The target is a DUF4325 domain-containing protein from Hymenobacteraceae, of which the sequence shown may be a single domain. The site lies mainly toward its C-terminal end, where a strand and a loop lead into a helix carrying both hydrophobic and charged side chains.

Target sequence: MHINAPTFDLMALVGGTSTNDEGAKLYTALAPAIASGQVVRLSLHGATPMATSFLNSSFGELIDHYGIAAVRHSIKLVSFLPSHATRMKDYLDSYRVLEAA

The binder is an antibody Fv, numbered sequentially along each chain and not by an antibody scheme.

Starting design: VH: QVQLVQSGAEVKKPGSSVKVSCKSSGGSLSDYTISWVRQAPGQGLDWMGGILAYFENAAYAQKFQGRVTISADIFSNTAYMELNSLTSEDTAVYFCARGNFRYPEYGMDVWGQGTTVTVSS VL: QSALTQPPAVSGTPGQRVTISCSGSDSMKDYFGINWYQQFPGTAPKLLIYSNNKRPSVVPDRFSGSKSGTSASLAISGLQSEDEAEYYCAAANKYSVAWVFGGGTQLTVL

Modelled complex:
């Protein structure tokens, strides 16, 4: 049940979704919750397309440090378009191949 | 050919809980959403909640918030709906239905056969 | 209270054309296009129309959908006795996995 989980606004946190620096801002905001096993909601309302460099420096680094299971448990996407969900699934699917190696 | 096969009928006492399963055959849940829709006798379709199985990300209708838990196990290709604190008003047929992950407007094209839950003392 | 409003009942005679309306509120701006579902007693709903006016290949072309503004309509031409069923309009939310259903319309074939 996630009704009381805090909600983070992606675009307010990072300002853009194109660069490694923007991804690092998201990493810094989310890492404490994942480290403590806390669940948080991440709003993608108004989010621009997420570039690979942005995702590598945010979700990629989170997965590298904490594992994909912890990231899936702690980070719940809200207020997203189908295109946002599609981009994230495609990214995570490619990451799963790398982890199996 | 994709099918959604639900668990069998349940008879429950007030105050108890029910958990209904919905197993996908012929297709992976990770590519779809699953909704739970109930229908009381003589009534319309009532959307309870749904899940993006790949992300384990569920949403619930306001009237069920706090009483319903929807989950999915992509390895077993099965979605679950658990409804707590049952009353006679929860007597209904409970359906699962899949939606398109990428294009939700394509509708819920596959429905389970329904699970009858009867709540009586 | 649903954001989609349907008449509770409509009727027609074999061979005629019948329409079922589905009126949306302004909140429907947050939803994708209208679906229509057909349900016979004791069975699961069946997808009839999606994206306002698209028809799955297994659905006869005498079923058609349209939408203008916040109002949608299901039309059934060449009405047959086996079309007697409950019909629901519905839409998917753009920002979550949520759905909204209209209250349903019972079609009686006289």
């Amino acid at each position: 049940m996630h009704i009381n989980a805090p909600t983070f606004d992606l675009m307010a946190l990072v300002g853009g979704t194109s660069t490694n620096d923007e991804g690092a801002k998201l990493y810094t905001a989310l890492a404490p919750a994942i480290a403590s096993g806390q669940v948080v909601r991440l709003s993608l309302h108004g989010a621009t397309p997420m570039a690979t460099s942005f995702l590598n420096s945010s979700f990629g680094e989170l997965i590298d440090h904490y594992g994909i299971a912890a990231v899936r448990h702690s980070i719940k996407l809200v207020s997203f378009l189908p295109s946002h969900a599609t981009r994230m699934k495609d990214y995570l699917d490619s990451y799963r191949v790398l982890e199996a190696a | 050919q994709v099918q959604l096969v639900q668990s069998g009928a349940e008879v429950k006492k007030p105050g108890s809980s029910v958990k209904v399963s919905c197993k996908s055959s012929g297709g992976s849940l990770s590519d779809y959403t699953i909704s739970w829709v109930r229908q009381a006798p003589g009534q319309g379709l009532d959307w309870m909640g749904g899940i993006l199985a790949y992300f384990e990300n569920a949403a619930y209708a306001q009237k069920f918030q706090g009483r319903v838990t929807i989950s999915a196990d992509i390895f077993s290709n099965t979605a679950y709906m658990e409804l707590n604190s049952l009353t006679s008003e929860d007597t209904a047929v409970y359906f699962c239905a899949r939606g398109n992950f990428r294009y939700p407007e394509y509708g819920m094209d596959v429905w389970g056969q329904g699970t009858t839950v009867t709540v009586s003392s | 209270q649903s954001a989609l409003t349907q008449p509770p009942a409509v009727s027609g005679t074999p061979g005629q054309r019948v329409t079922i309306s589905c009126s949306g509120s302004d909140s429907m701006k947050d939803y994708f296009g209208i679906n229509w579902y057909q349900q016979f007693p004791g069975t699961a709903p069946k997808l009839l129309i999606y994206s306002n006016n698209k028809r799955p290949s297994v659905v006869p072309d005498r079923f058609s959908g349209s939408k203008s503004g916040t109002s949608a309509s299901l039309a059934i031409s060449g009405l047959q006795s086996e079309d007697e069923a409950e019909y629901y309009c519905a839409a998917a939310n753009k920002y979550s996995v949520a759905w909204v259903f209209g209250g349903g319309t019972q079609l009686t074939v006289l």

All structures and outcomes described here come from computation, and none has been measured in an experiment.

In the starting design, heavy-chain Tyr54 and Phe55 of CDR-H2 lie against the target's helical surface, while CDR-H3 meets the stretch from target Pro82 to Asp90. Heavy-chain Asp31 and Arg102 form salt bridges with target Lys89 and Asp90, respectively. The light chain meets the loop and the start of the helix. Each candidate is made from, and compared with, the best design so far, called the template.

The first candidate, with tryptophan in place of heavy-chain Phe55, is predicted to bind far worse. The phenylalanine rests against target Ala85, Met88 and Lys89, whereas the tryptophan variant cannot be placed reliably on the target. The larger indole may not fit this helical surface.

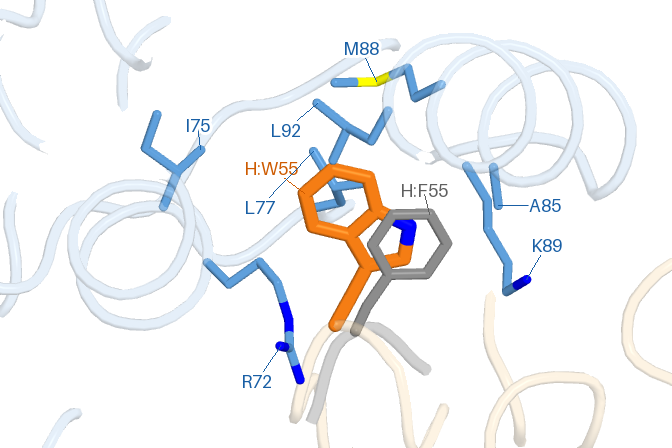
Tryptophan in place of heavy-chain Phe55 near target Ala85, Met88 and Lys89, with the old side chain gray, the new one orange and target residues blue. Throughout, dashed lines are the polar contacts of just the one model drawn; the description keeps to bonds found in a majority of the models.

Glycine in place of heavy-chain Leu52, together with histidine in place of heavy-chain Tyr54, is expected to hurt greatly. In the template, the leucine covers target Phe80, while the tyrosine hydrogen-bonds to target Arg72 and Asp93 and lies against both, as well as Lys89 and Leu92. Both edits shrink a contacting side chain, but the candidate has no dependable pose and their effects cannot be separated.

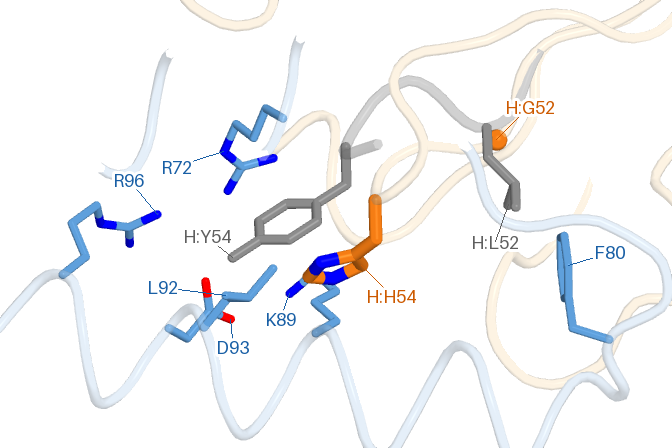
Glycine and histidine in place of heavy-chain Leu52 and Tyr54, overlaid on the template's pose near target Arg72, Phe80 and Asp93.

With leucine in place of light-chain Tyr95, the design is predicted to bind worse. The tyrosine lies along target Ser79 and Leu81, and its backbone hydrogen-bonds to that of target Phe80. Leucine only grazes Phe80 and Leu81, and the bond disappears, suggesting that the ring helps hold the two backbones together.

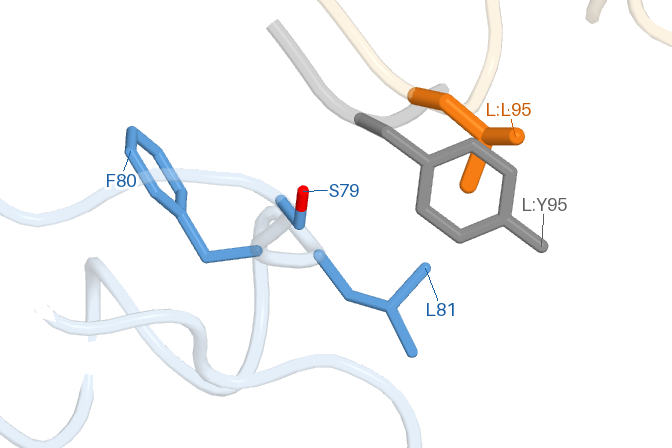
Leucine in place of light-chain Tyr95, with target Ser79, Phe80 and Leu81.

Glutamate in place of heavy-chain Tyr54 is predicted to be very harmful. No trustworthy pose emerges. Although a carboxylate might pair with target Arg72 or Lys89, it would also sit near Asp93, and it probably makes a poor substitute for the ring against Leu92.

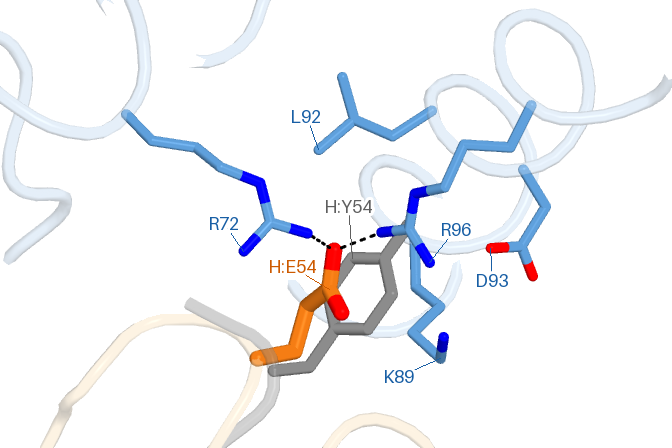
Glutamate in place of heavy-chain Tyr54, with target Arg72, Lys89, Leu92 and Asp93.

Glutamine in place of heavy-chain Tyr54 is expected to hurt. The backbone hydrogen bond to target Arg72 survives, but the tyrosine's side-chain bonds and packing are lost. Heavy-chain Phe55 shifts from target Ala85 toward Leu92, and heavy-chain Glu56 and Asn57 settle against target Arg72 and Leu77, apparently without making up for the ring.

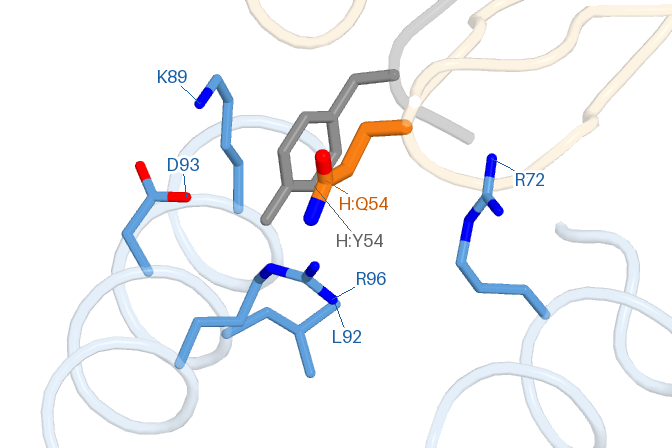
Glutamine in place of heavy-chain Tyr54, near target Arg72, Lys89, Leu92 and Asp93.

The candidate with asparagine in place of heavy-chain Tyr54 is predicted to bind far worse. Its placement on the target is uncertain. The short amide plausibly lacks both the reach and the surface that let tyrosine span target Arg72, Leu92 and Asp93.

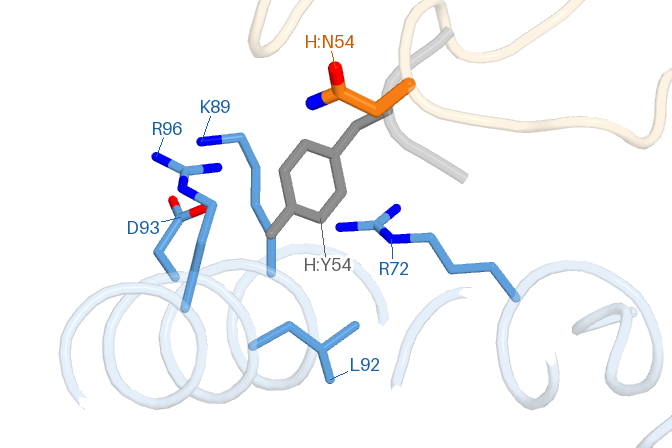
Asparagine in place of heavy-chain Tyr54, overlaid on the template's pose beside target Arg72, Leu92 and Asp93.

Threonine in place of heavy-chain Gly99 is predicted to bind far better. Neither residue makes a lasting contact with the target, so the contacts do not explain the gain. One possibility is that replacing a flexible glycine at the base of CDR-H3 steadies the loop. This candidate becomes the template.

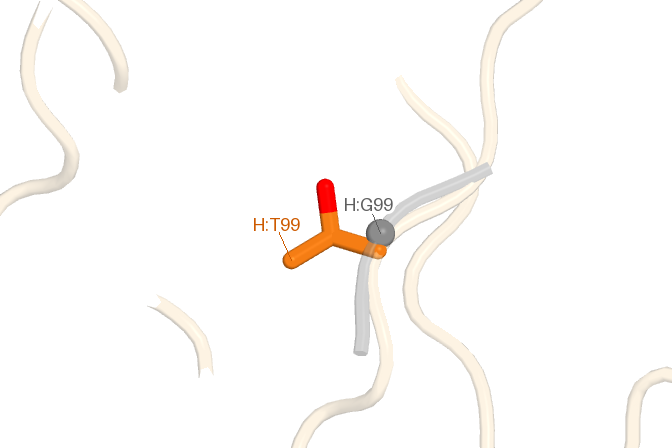
Threonine in place of heavy-chain Gly99, with no target residue close enough to be drawn.

Glutamine in place of light-chain Ser96 is predicted to be harmless, though no help. The serine only brushes target Phe80, and the glutamine has no consistent contact. Elsewhere, heavy-chain Glu56 gains a backbone hydrogen bond to target Lys76, while heavy-chain Phe101 leaves target Thr86. The template keeps its serine.

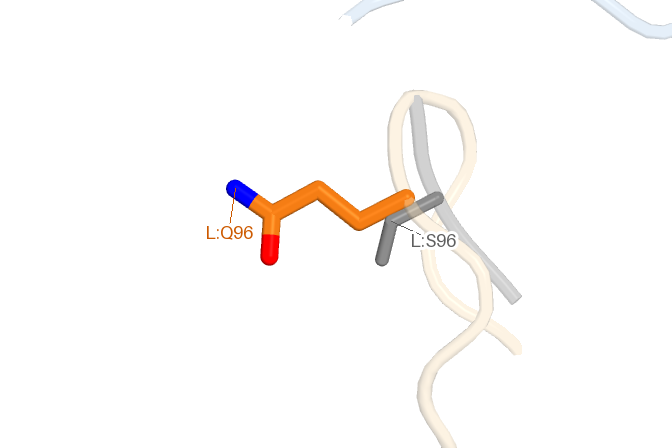
Glutamine in place of light-chain Ser96, with no target residue near enough to show.

Aspartate in place of heavy-chain Ser30, combined with arginine in place of light-chain Lys94, is expected to make little difference. The aspartate turns a faint contact with target Lys89 into a salt bridge, but it also approaches target Asp93, so attraction and repulsion may cancel. The arginine, like the lysine, skims target Phe80, Leu81 and Pro82. Heavy-chain Glu56 gains a salt bridge with target Arg72. Neither edit is kept.

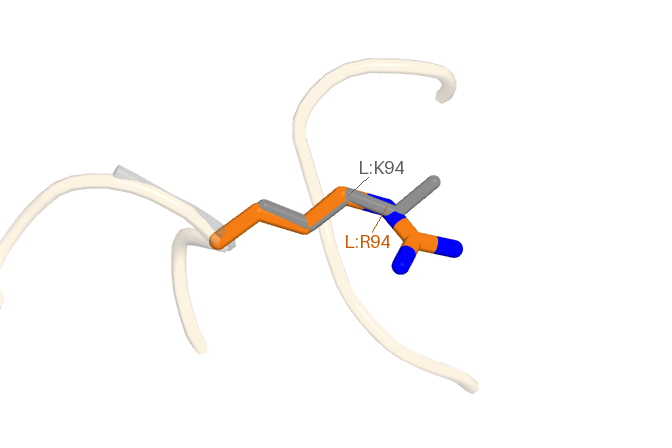
Arginine in place of light-chain Lys94, with no target residue within drawing distance.

Arginine in place of light-chain Tyr95 is predicted to be harmful. It still lies against target Leu81 and hydrogen-bonds to the backbone of target Leu44 and Ser79 but, like leucine, forfeits the backbone pairing with Phe80. Heavy-chain Tyr54 also loses its backbone bond to target Arg72 and its packing on Asp93. New contacts, including a salt bridge from heavy-chain Glu56 to target Lys76, seem not to compensate.

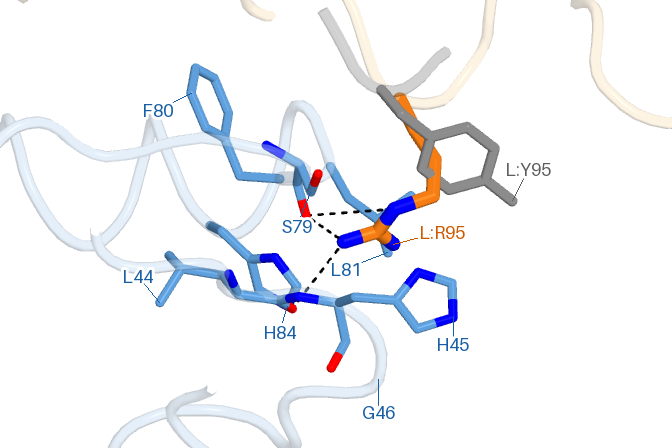
Arginine in place of light-chain Tyr95, with target Leu44, Ser79, Phe80 and Leu81.

With threonine in place of heavy-chain Pro104, the candidate is predicted to bind worse. The proline sits against target Pro82, which threonine hardly reaches. Heavy-chain Phe101 also leaves target Thr86, while heavy-chain Phe55 gains target Leu77. Proline probably supplies both a compact nonpolar contact and a constraint on the shape of CDR-H3.

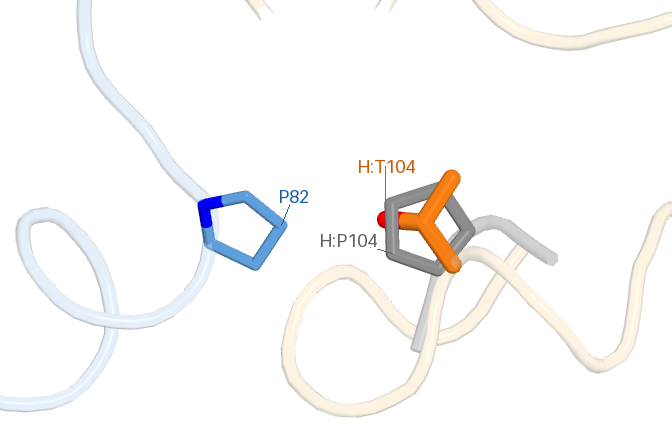
Threonine in place of heavy-chain Pro104, beside target Pro82.

Leucine in place of heavy-chain Phe101, paired with glutamine in place of light-chain Lys94, is expected to hurt. The phenylalanine covers target Ala85, Thr86 and Lys89, which leucine touches only lightly. The glutamine makes firmer contact with target Leu81 than lysine does, and light-chain Tyr95 reaches target His45. Losing the ring's broad contact with the helix is a plausible cause, although neither edit is tested alone.

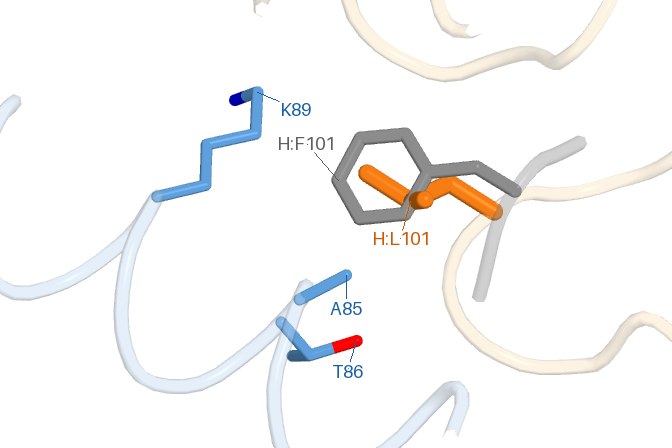
Leucine in place of heavy-chain Phe101, with target Ala85, Thr86 and Lys89.

Proline in place of heavy-chain Ala58, together with isoleucine in place of light-chain Lys94, is predicted to be helpful. The proline grazes target His2, where alanine has no steady contact, and the isoleucine stays at the fringe of target Phe80, Leu81 and Pro82. The clearer changes are in CDR-H2: heavy-chain Glu56 lies against target Arg72 and makes a backbone hydrogen bond to Lys76, and heavy-chain Asn57 packs against target Leu77. Heavy-chain Phe101 leaves target Thr86. Proline may set the loop against the strand, or isoleucine may suit its nonpolar surroundings, but neither can be credited alone. Both edits enter the template.

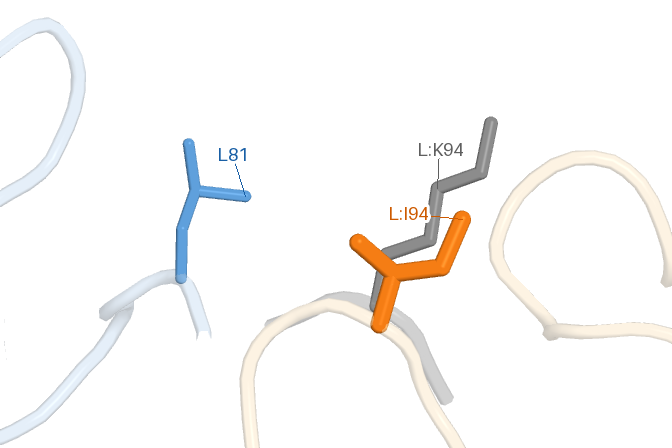
Isoleucine in place of light-chain Lys94, near target Leu81.

The candidate with threonine in place of heavy-chain Asn57 and isoleucine in place of light-chain Val97 is predicted to bind worse. Threonine keeps the asparagine's packing against target Lys76 and Leu77 and its hydrogen bond to the Leu77 backbone. Isoleucine meets target Phe80 more fully than valine does, and heavy-chain Tyr54 gains packing against target Arg72. These contacts do not account for the decline.

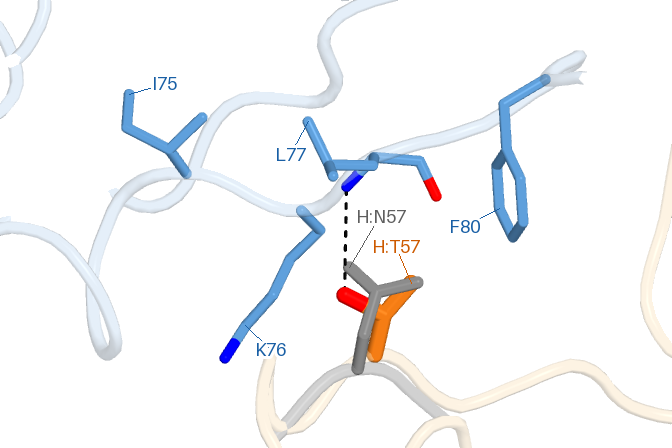
Threonine in place of heavy-chain Asn57, with target Ile75, Lys76, Leu77 and Phe80.

Arginine in place of heavy-chain Tyr106 is expected neither to help nor to hurt. Neither side chain engages the target steadily, which may be why this CDR-H3 position accepts so different a residue. The template is unchanged.

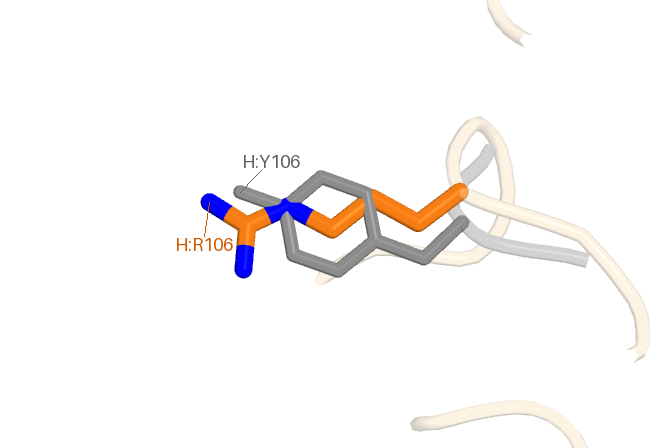
Arginine in place of heavy-chain Tyr106, with no target residue close enough to appear.

Leucine in place of heavy-chain Tyr54, along with arginine in place of heavy-chain Pro104, is predicted to bind far worse. Leucine retains the backbone bond to target Arg72 and lies against Met88, Lys89 and Leu92, but it cannot make the side-chain hydrogen bond to Asp93. Arginine gives up the proline's contact with target Pro82. The interface also rearranges, with heavy-chain Phe55 moving from target Ala85 and Lys89 to Phe59, and heavy-chain Gln65 leaving target Ile3. Earlier replacements at each position are also unfavorable, so both edits may contribute.

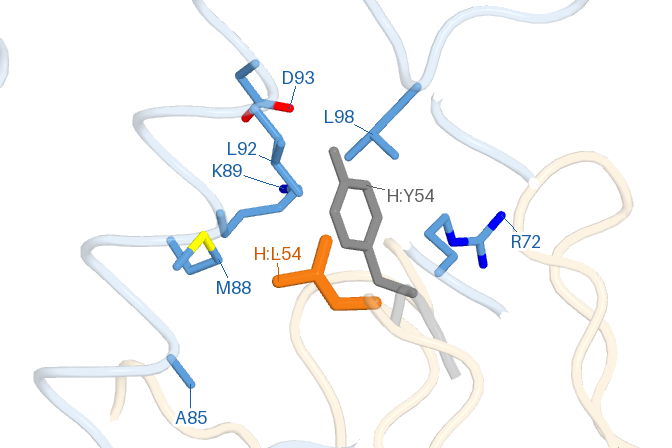
Leucine in place of heavy-chain Tyr54, with target Arg72, Met88, Lys89, Leu92 and Asp93.

On its own, threonine in place of heavy-chain Asn57 is predicted to be harmful. Its contacts with target Lys76 and Leu77 again match those of asparagine, but heavy-chain Glu56 no longer rests against target Arg72. The branched side chain may subtly alter how CDR-H2 meets the strand. This edit could therefore explain the earlier decline without any harm from light-chain Ile97.

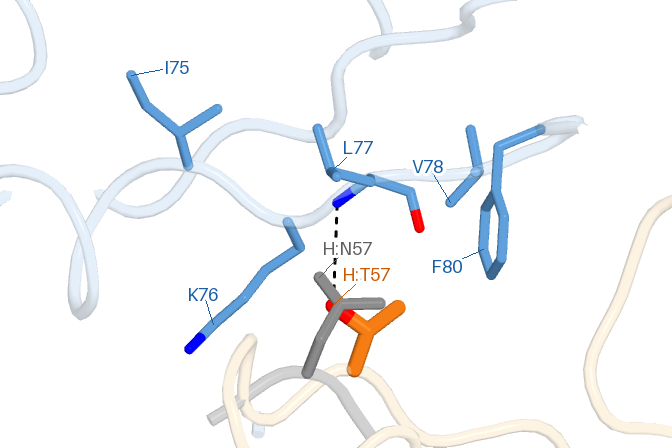
Threonine in place of heavy-chain Asn57, beside target Lys76, Leu77 and Val78.

Threonine in place of heavy-chain Asn57, combined with arginine in place of light-chain Ile94, is expected to hurt. Threonine keeps its hydrogen bond and packing at target Leu77 but loses Lys76, while arginine remains as peripheral as isoleucine. Heavy-chain Glu56 exchanges its packing against target Arg72 for salt bridges with Arg72 and Lys76. These charge pairs do not rescue the threonine, and the template stands.

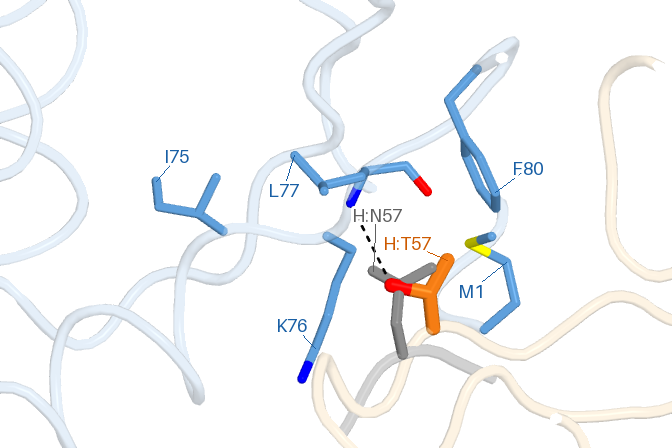
Threonine in place of heavy-chain Asn57, with target Met1, Lys76, Leu77 and Phe80.

The best design overall carries threonine in place of heavy-chain Gly99, proline in place of heavy-chain Ala58 and isoleucine in place of light-chain Lys94. It is predicted to bind far better than the starting design, and its interface is modelled with confidence.

Final design: VH: QVQLVQSGAEVKKPGSSVKVSCKSSGGSLSDYTISWVRQAPGQGLDWMGGILAYFENPAYAQKFQGRVTISADIFSNTAYMELNSLTSEDTAVYFCARTNFRYPEYGMDVWGQGTTVTVSS VL: QSALTQPPAVSGTPGQRVTISCSGSDSMKDYFGINWYQQFPGTAPKLLIYSNNKRPSVVPDRFSGSKSGTSASLAISGLQSEDEAEYYCAAANIYSVAWVFGGGTQLTVL

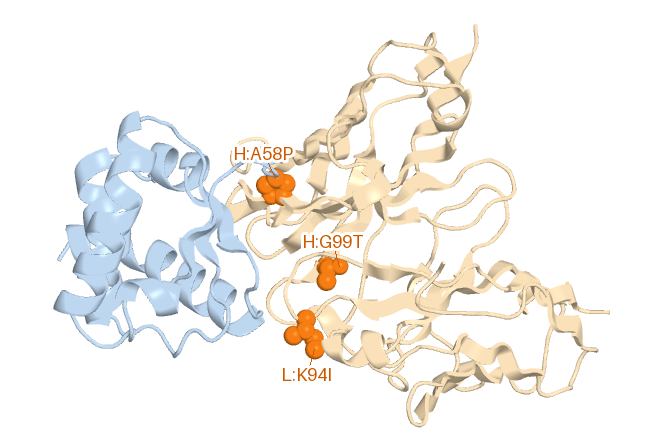
The final complex, with the target pale blue, the binder pale orange and the side chains that differ from the start as orange spheres.

Against this target, the predictions favor aromatic side chains along the helix. These are heavy-chain Tyr54, which covers target Lys89 and Leu92 and hydrogen-bonds to Asp93, heavy-chain Phe55 against target Ala85, Met88 and Lys89, and probably heavy-chain Phe101. They also favor light-chain Tyr95 at the target's loop, heavy-chain Pro104 against target Pro82 and heavy-chain Asn57 along the strand. Heavy-chain Leu52 on target Phe80 and the salt bridges from heavy-chain Asp31 and Arg102 remain in the final interface, although none is tested in isolation.

The predicted gains come from positions with little or no target contact: threonine at heavy-chain 99, and proline at heavy-chain 58 together with isoleucine at light-chain 94. The edits to avoid are smaller or non-aromatic replacements for the contacting rings, tryptophan at heavy-chain 55, threonine at heavy-chain 57 and loss of the proline at heavy-chain 104. Extra salt bridges at the edge of the site bring no predicted improvement in the candidates that form them.